An isoleucine flanked by alanines sits in a helical stretch of the target, a bacterial PspA/IM30 family protein, with basic residues before it and acidic ones farther along. The binder is a nanobody. Every structure and effect on binding described here is a computed estimate, presumably sensible but never measured.

Target sequence: MSDLDKMRKKVRKLQLRAAIAKMALQDLVEGLPGKWADIQEVAEKTQAVNAELDVAKRELASMKNLG

Starting nanobody: EVQLVESGGGLVQPGGSLRLSCAASGFTFSSNDIIHWVRRAPGKGEELVARIRLRDGSTYYADSVKGRFTISADISKNTAYLQMNSLRVEDTAVYYCARENLSGSRYSGVGDVDHWGQGTLVTVSS

The two are predicted to dock like this:
């Protein structure tokens, strides 16, 4: 598997994880105030996956432009 | 090899029905798993469609599919399903299933999403 193909797969995995994390955030909102104790964990996980996705998307774009 | 295998996609007219399957290969679904269906329409991002928590069978659906789609799972067959009724053109997408393992957590979305399929294409068109 080429380095470009590995990065494409990484971006796809992160996009899927980000979509699932978004749903967790929506579920948290629907469950407030009862789920108040979960706010920090859900927010940190959502931020982490989206930050990782952003880095991977930028790296993929850079790899495509080096040709 | 460990993966999920989606099947059941195809071409259908508006108002029609399809049943998608998501079979686990190389691993076994357990009560700590949540199975998600996610779709990606042409030119659009990923949209979570439905999920089922295997521990208690509880489900969630996106507003865009509520009342039309039904997610289910049969752990003994190592397979999850998405019954899609009253299909609309906007349901056209590649549908993926994904497994999230909670590792003892009770809250969806904070576990490890570590397996997903190649996708199955659903086309709703006259």
């Amino acid at each position: 598997m080429s380095d470009l193909d590995k990065m494409r797969k990484k971006v796809r995995k992160l996009q899927l994880r980000a979509a699932i994390a978004k749903m967790a955030l929506q579920d948290l909102v629907e469950g407030l105030p009862g789920k108040w104790a979960d706010i920090q964990e859900v927010a940190e996980k959502t931020q982490a996956v989206n930050a990782e996705l952003d880095v991977a998307k930028r790296e993929l774009a850079s790899m495509k432009n080096l040709g | 090899e460990v993966q999920l295998v989606e099947s059941g996609g195809g071409l259908v007219q508006p108002g029609g029905s399809l049943r998608l399957s998501c079979a686990a290969s190389g691993f076994t679904f357990s009560s700590n798993d949540i199975i998600h269906w996610v779709r990606r329409a042409p030119g659009k991002g990923e949209e979570l469609v439905a999920r089922i928590r295997l521990r208690d069978g509880s489900t969630y659906y996106a507003d865009s599919v509520k009342g039309r789609f039904t997610i289910s799972a049969d752990i003994s067959k190592n397979t999850a399903y998405l019954q899609m009724n009253s299909l609309r053109v906007e349901d056209t997408a590649v549908y993926y299933c994904a497994r999230e393992n909670l590792s003892g957590s009770r809250y969806s979305g904070v576990g490890d999403v570590d397996h997903w399929g190649q996708g199955t294409l659903v086309t709703v068109s006259s």

Numbering runs sequentially along each chain, not by an antibody scheme. Each step makes substitutions in the baseline, the best nanobody so far. The first baseline has no reliably predicted position on the target.

Step 1 changes arginine 51 to tyrosine in CDR2 and, in CDR3, tyrosine 107 to histidine, glycine 109 to alanine and valine 110 to tyrosine. Predicted affinity falls. Neither design docks convincingly, so contacts cannot say why.

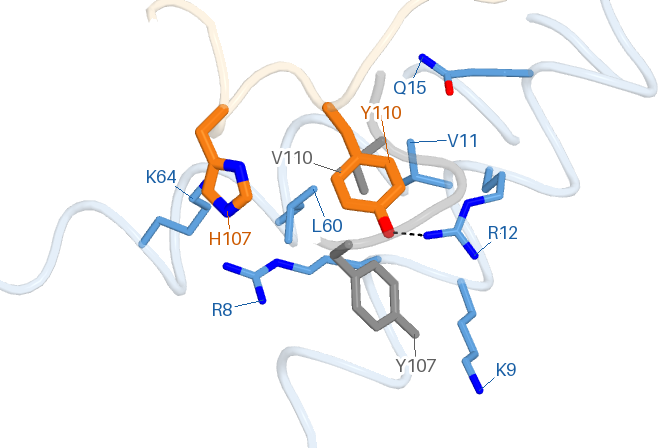
Valine 110 to tyrosine and tyrosine 107 to histidine, old side chains gray and new orange, with target Arg8, Arg12 and Gln15 in blue. Dashes in these pictures mark polar contacts in a single prediction; the discussion ignores those that don't recur across predictions.

Step 2, glycine 109 to methionine with valine 113 to tyrosine, is predicted to bind worse. CDR3 gains bulk, but its placement stays uncertain, and the starting design remains the baseline.

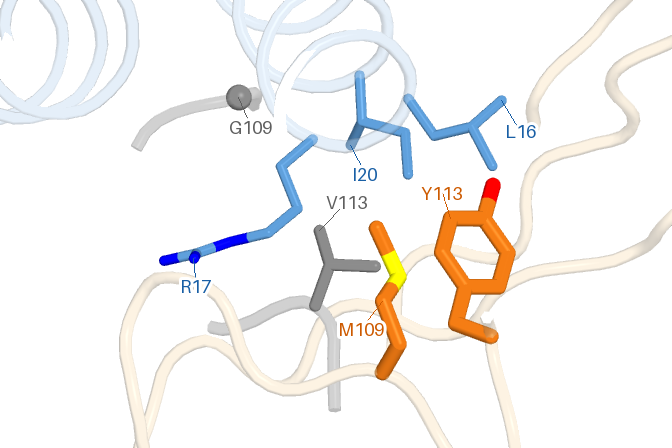
Valine 113 to tyrosine and glycine 109 to methionine, with target Leu16, Arg17 and Ile20.

Step 3 changes tyrosine 107 to valine, and predicted affinity rises. The nanobody now takes a definite position, its Val107 resting against target Asp38 and Val42. A compact hydrophobic side chain may be easier to seat in this version of the loop. This becomes the baseline.

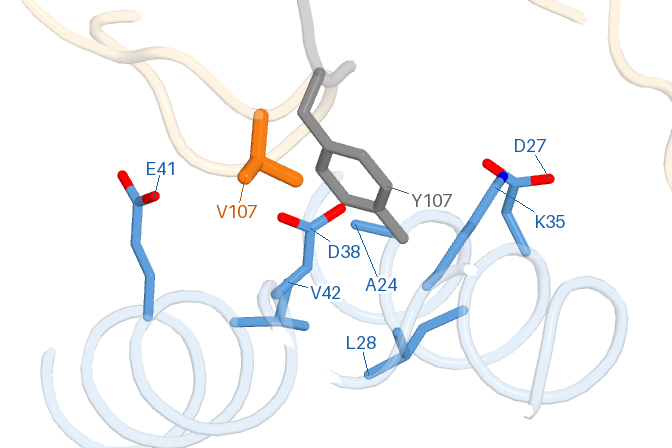
Tyrosine 107 to valine, with target Asp38 and Val42.

In step 4, arginine 106 to lysine and glycine 109 to leucine lower predicted affinity. The binder's Arg106 had formed salt bridges with target Asp38 and Glu41 and a hydrogen bond to the Ala37 backbone; now no dependable placement emerges. Lysine keeps the charge but offers fewer hydrogen bonds, and leucine may not fit where glycine skimmed target Ile20, Ala21 and Ala24.

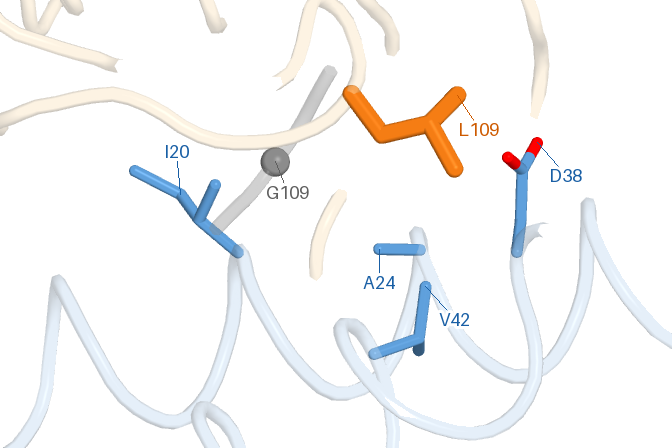
Glycine 109 to leucine, overlaid on the earlier pose beside target Ile20 and Ala24.

Step 5 pairs arginine 53 to leucine in CDR2 with serine 108 to proline in CDR3, and the design is predicted to bind better. Contacts offer little explanation: before and after, position 53 has no lasting partner and 108 only grazes target Ala24. Proline might stiffen the loop. Both substitutions are kept.

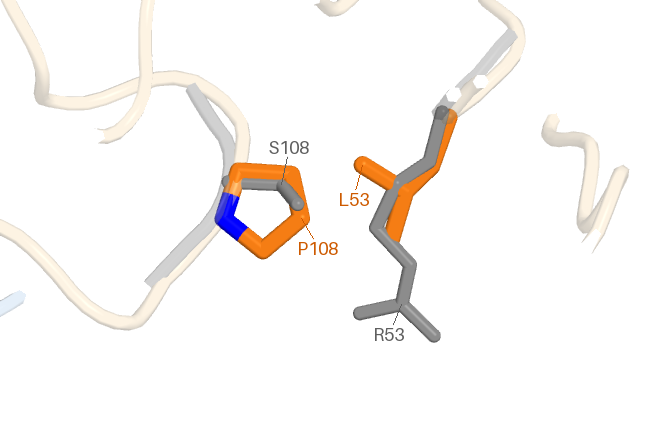
Serine 108 to proline and arginine 53 to leucine, with no target residue near enough to draw.

With glycine 104 to asparagine and valine 110 to alanine in step 6, predicted affinity falls. Valine had leaned on target Val42 and Lys45, whereas alanine reaches only Lys45, suggesting lost hydrophobic packing. Position 104 also gives up a faint contact with that lysine.

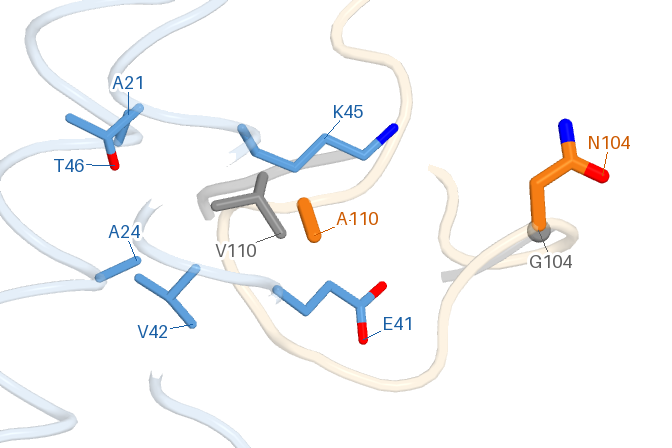
Valine 110 to alanine and glycine 104 to asparagine, with target Val42 and Lys45.

Step 7 combines arginine 51 to lysine, proline 108 to tyrosine, glycine 109 to methionine and valine 113 to tyrosine. Predicted affinity falls sharply. In the baseline, the binder's Arg51 pairs with target Asp27, its Gly109 shares a backbone hydrogen bond with target Ala21, and its Val113 lies against target Arg17 and Ile20. The variant has no credible pose, perhaps because three larger side chains crowd this close fit.

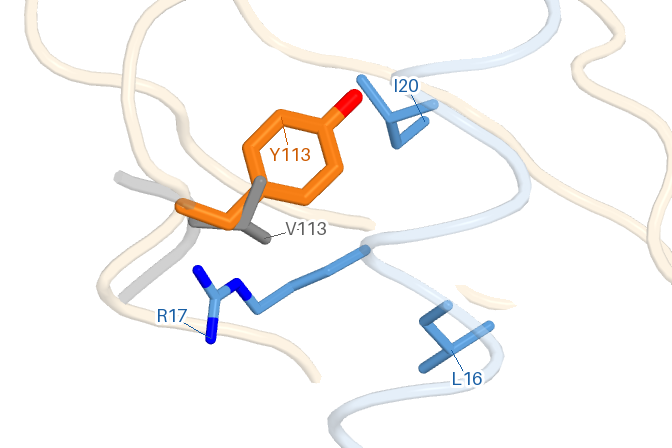
Valine 113 to tyrosine, with target Leu16, Arg17 and Ile20.

Step 8 changes alanine 98 to valine and valine 107 to tyrosine, and predicted affinity rises. The binder's Val98 meets target Leu16 and Ile20, where alanine only brushed Ile20. Its Tyr107 keeps valine's partners, extends to target Ala24, Leu28 and Lys35, and hydrogen bonds to Asp27, Lys35 and the Leu28 backbone. Binder Arg106 gains a backbone hydrogen bond to target Glu41.

A ring tipped with a hydroxyl suits this partly greasy, partly polar patch. Since removing tyrosine helped in step 3, its value probably depends on its surroundings, possibly the binder's Pro108. Both substitutions enter the baseline.

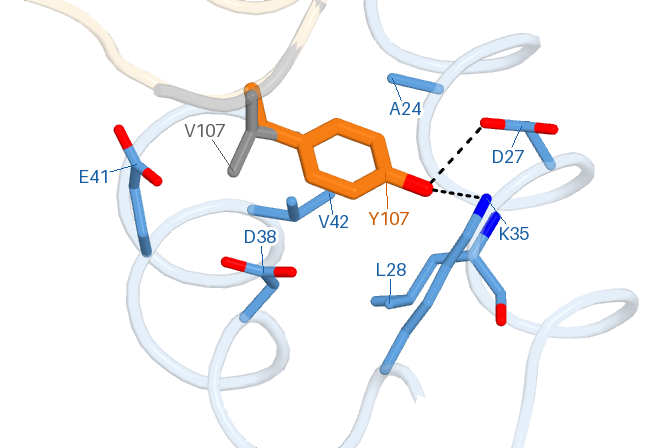
Valine 107 to tyrosine, with target Asp27, Leu28 and Lys35.

Step 9, tyrosine 107 to histidine plus valine 110 to glutamine, is predicted to bind worse. The smaller histidine trades tyrosine's whole network for target Glu41, while polar glutamine loses target Val42. Either loss could be responsible.

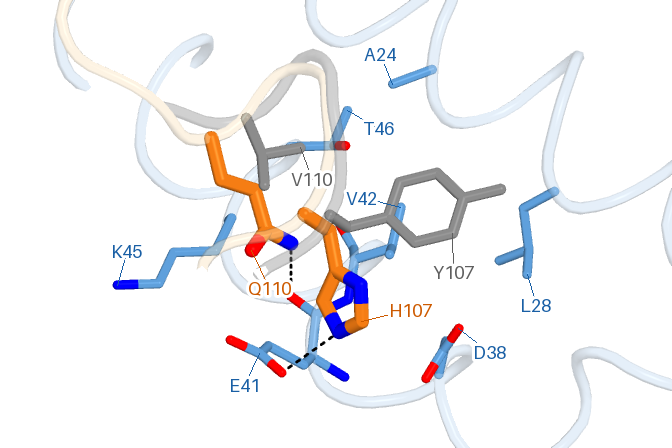
Tyrosine 107 to histidine and valine 110 to glutamine, with target Glu41, Val42 and Lys45.

Step 10 changes proline 108 to serine and aspartate 112 to asparagine, and predicted affinity falls steeply. Neutral asparagine cannot keep aspartate's salt bridge with target Lys13. Serine makes only glancing contacts, but the neighboring Tyr107 loses target Ala24 and the Leu28 backbone bond, as might happen in a looser loop.

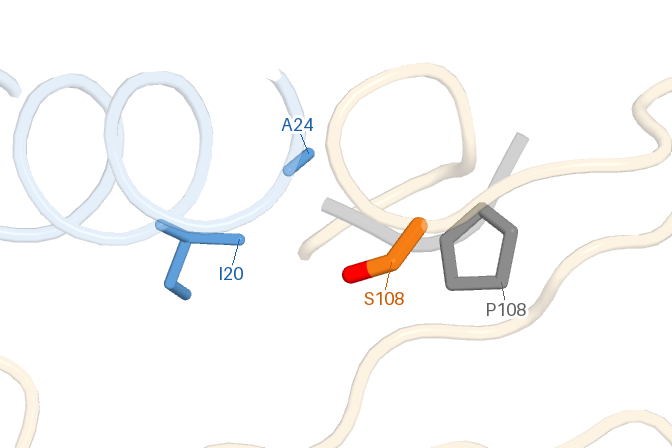
Proline 108 to serine, with target Ile20 and Ala24.

Step 11 brings valine 98 to alanine, glycine 109 to alanine, valine 110 to serine and aspartate 112 to asparagine. The result is predicted to bind far worse. Two hydrophobic contacts, a closely fitted glycine and a salt bridge are altered at once, and without a trustworthy pose their effects cannot be separated.

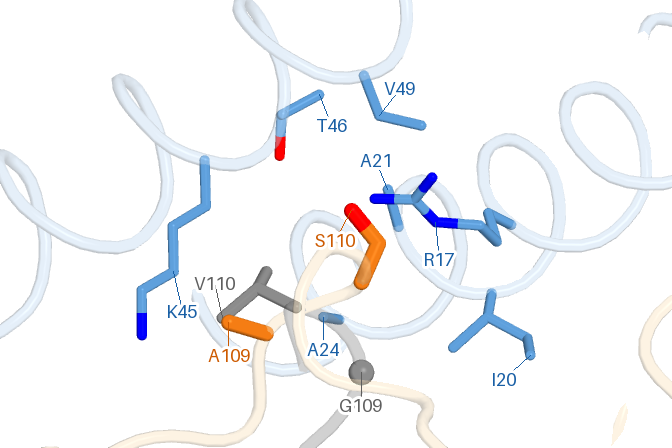
Valine 110 to serine and glycine 109 to alanine, with target Ala21 and Lys45.

In step 12, valine 98 to alanine, arginine 106 to tyrosine, valine 110 to serine and aspartate 112 to asparagine produce a large fall in predicted affinity. Docking is again uncertain, so sparing the binder's Gly109 is not enough in this combination.

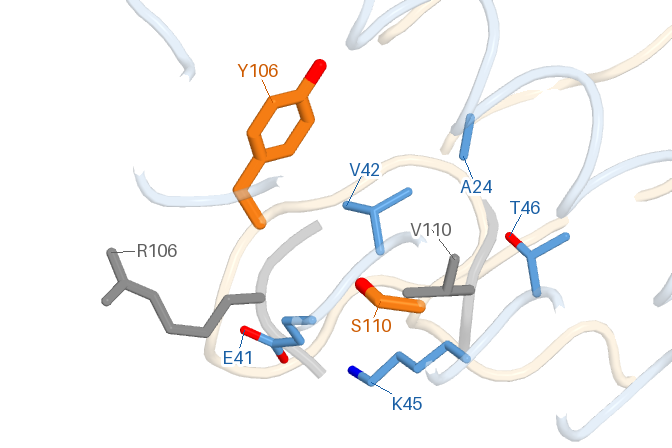
Valine 110 to serine and arginine 106 to tyrosine, with target Glu41, Val42 and Lys45.

Step 13 changes valine 98 to alanine, asparagine 101 to glutamate, serine 103 to threonine and valine 110 to serine. This design is predicted to bind much worse. Positions 101 and 103 have no stable target partner before or after. Replacing the valines costs their packing with target Leu16, Ile20 and Val42, a plausible cause, and binder Tyr107 loses its hydrogen bonds to target Asp27 and Leu28.

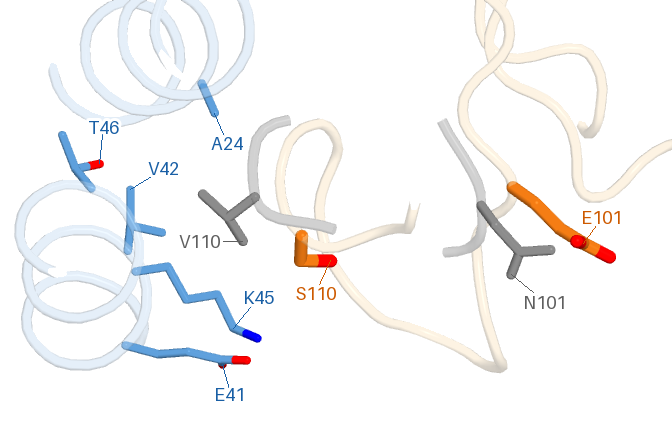
Valine 110 to serine and asparagine 101 to glutamate, with target Val42 and Lys45.

Step 14 changes only arginine 106 to tyrosine, and predicted affinity falls. The backbone hydrogen bond to target Glu41 disappears, and tyrosine finds no regular partner. Binder Tyr96 and Val98 also lose target Arg12 and Ile20, respectively, hinting at a wider shift.

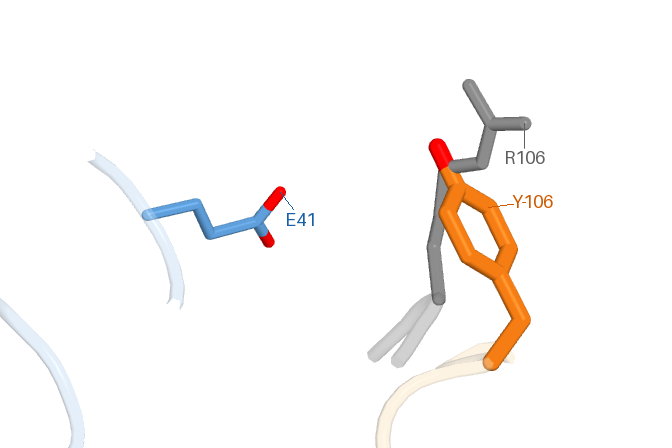
Arginine 106 to tyrosine, with target Glu41.

With glycine 111 to serine and aspartate 112 to asparagine in step 15, predicted affinity falls a long way. Position 111 still just brushes target Arg17, but the salt bridge to target Lys13 is gone, and packing against target Ile20 and Ala24 thins. New bonds from binder Arg106 and Tyr107 to target Asp38 apparently do not compensate.

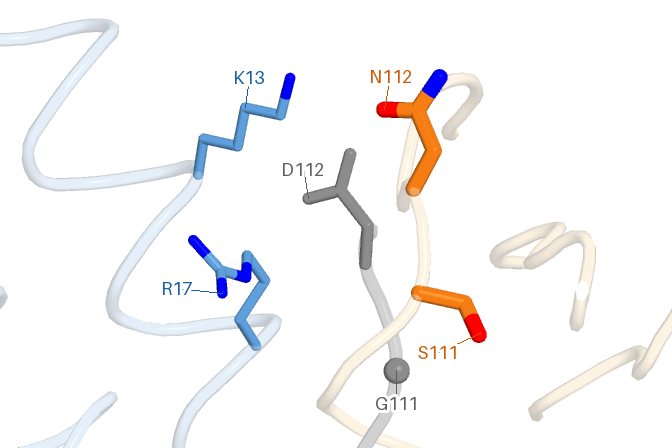
Aspartate 112 to asparagine and glycine 111 to serine, with target Lys13 and Arg17.

Step 16 combines isoleucine 34 to valine in CDR1 with valine 98 to alanine, arginine 106 to tyrosine and aspartate 112 to proline. Predicted affinity rises, and all four are kept. The binder's Tyr106 now lies against target Lys45, although its Ala98 scarcely reaches target Ile20, its Pro112 forfeits the salt bridge, and position 34 still has no steady contact.

The framework's contacts shift too: binder Val38, Arg40 and Glu46 gain target Ile20, Arg12 and Leu16, respectively, while binder Leu48, Tyr96 and CDR2's Tyr60 lose some packing. Proline may reshape CDR3 and reseat the nanobody, but no single substitution can take the credit. Arginine 106 to tyrosine hurt on its own, so context evidently matters.

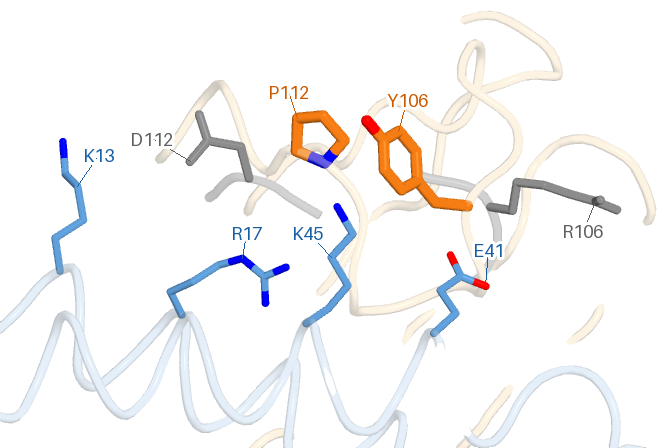
Arginine 106 to tyrosine and aspartate 112 to proline, with target Lys13, Arg17, Glu41 and Lys45.

Step 17 changes arginine 51 to tyrosine, serine 105 to arginine, tyrosine 107 to phenylalanine and proline 108 to glycine. The nanobody is predicted to bind far worse, and it can no longer be placed with confidence. Likely costs include the charge that paired with target Asp27, the hydrogen-bonding hydroxyl at 107 and proline's rigidity.

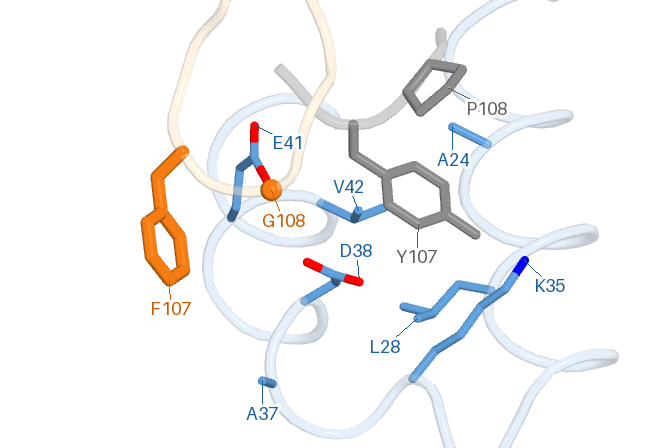
Tyrosine 107 to phenylalanine and proline 108 to glycine, overlaid on the earlier pose beside target Ala24, Leu28 and Lys35.

The best design overall comes from step 16. It differs from the start by Val34, Leu53, Tyr106, Pro108 and Pro112 and is predicted to bind far better, with moderate confidence in the modelled interface.

Final nanobody: EVQLVESGGGLVQPGGSLRLSCAASGFTFSSNDVIHWVRRAPGKGEELVARILLRDGSTYYADSVKGRFTISADISKNTAYLQMNSLRVEDTAVYYCARENLSGSYYPGVGPVDHWGQGTLVTVSS

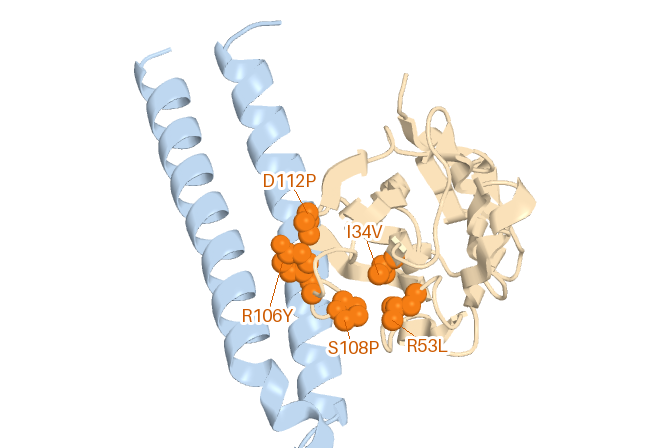
The final complex, target pale blue and binder pale orange, with side chains that differ from the start as orange spheres.

Against this target, the predictions favor a CDR3 that lies close along the helices. Tyrosine at 107, beside proline at 108, supplies a ring for target Ala24, Leu28 and Val42 and hydrogen bonds for Asp27 and Lys35. Valine at 110 covers target Val42 and Lys45, while glycines at 109 and 111 offer backbone hydrogen bonds to target Arg17. Outside this loop, the binder's Arg51 provides a positive charge for target Asp27, its Tyr60 bonds to target Glu30, and its hydrophobic Val38 and Trp116 cover target Leu16 and Ile20.

The predictions disfavor designs that enlarge the binder's Gly109, replace its Val110, Arg51 or Pro108, or put asparagine at 112 or tyrosine at 113, though each of these appears only alongside other substitutions. The salt bridge to target Lys13 and the valine at binder position 98 can be given up, but here only in a combination that gains packing elsewhere.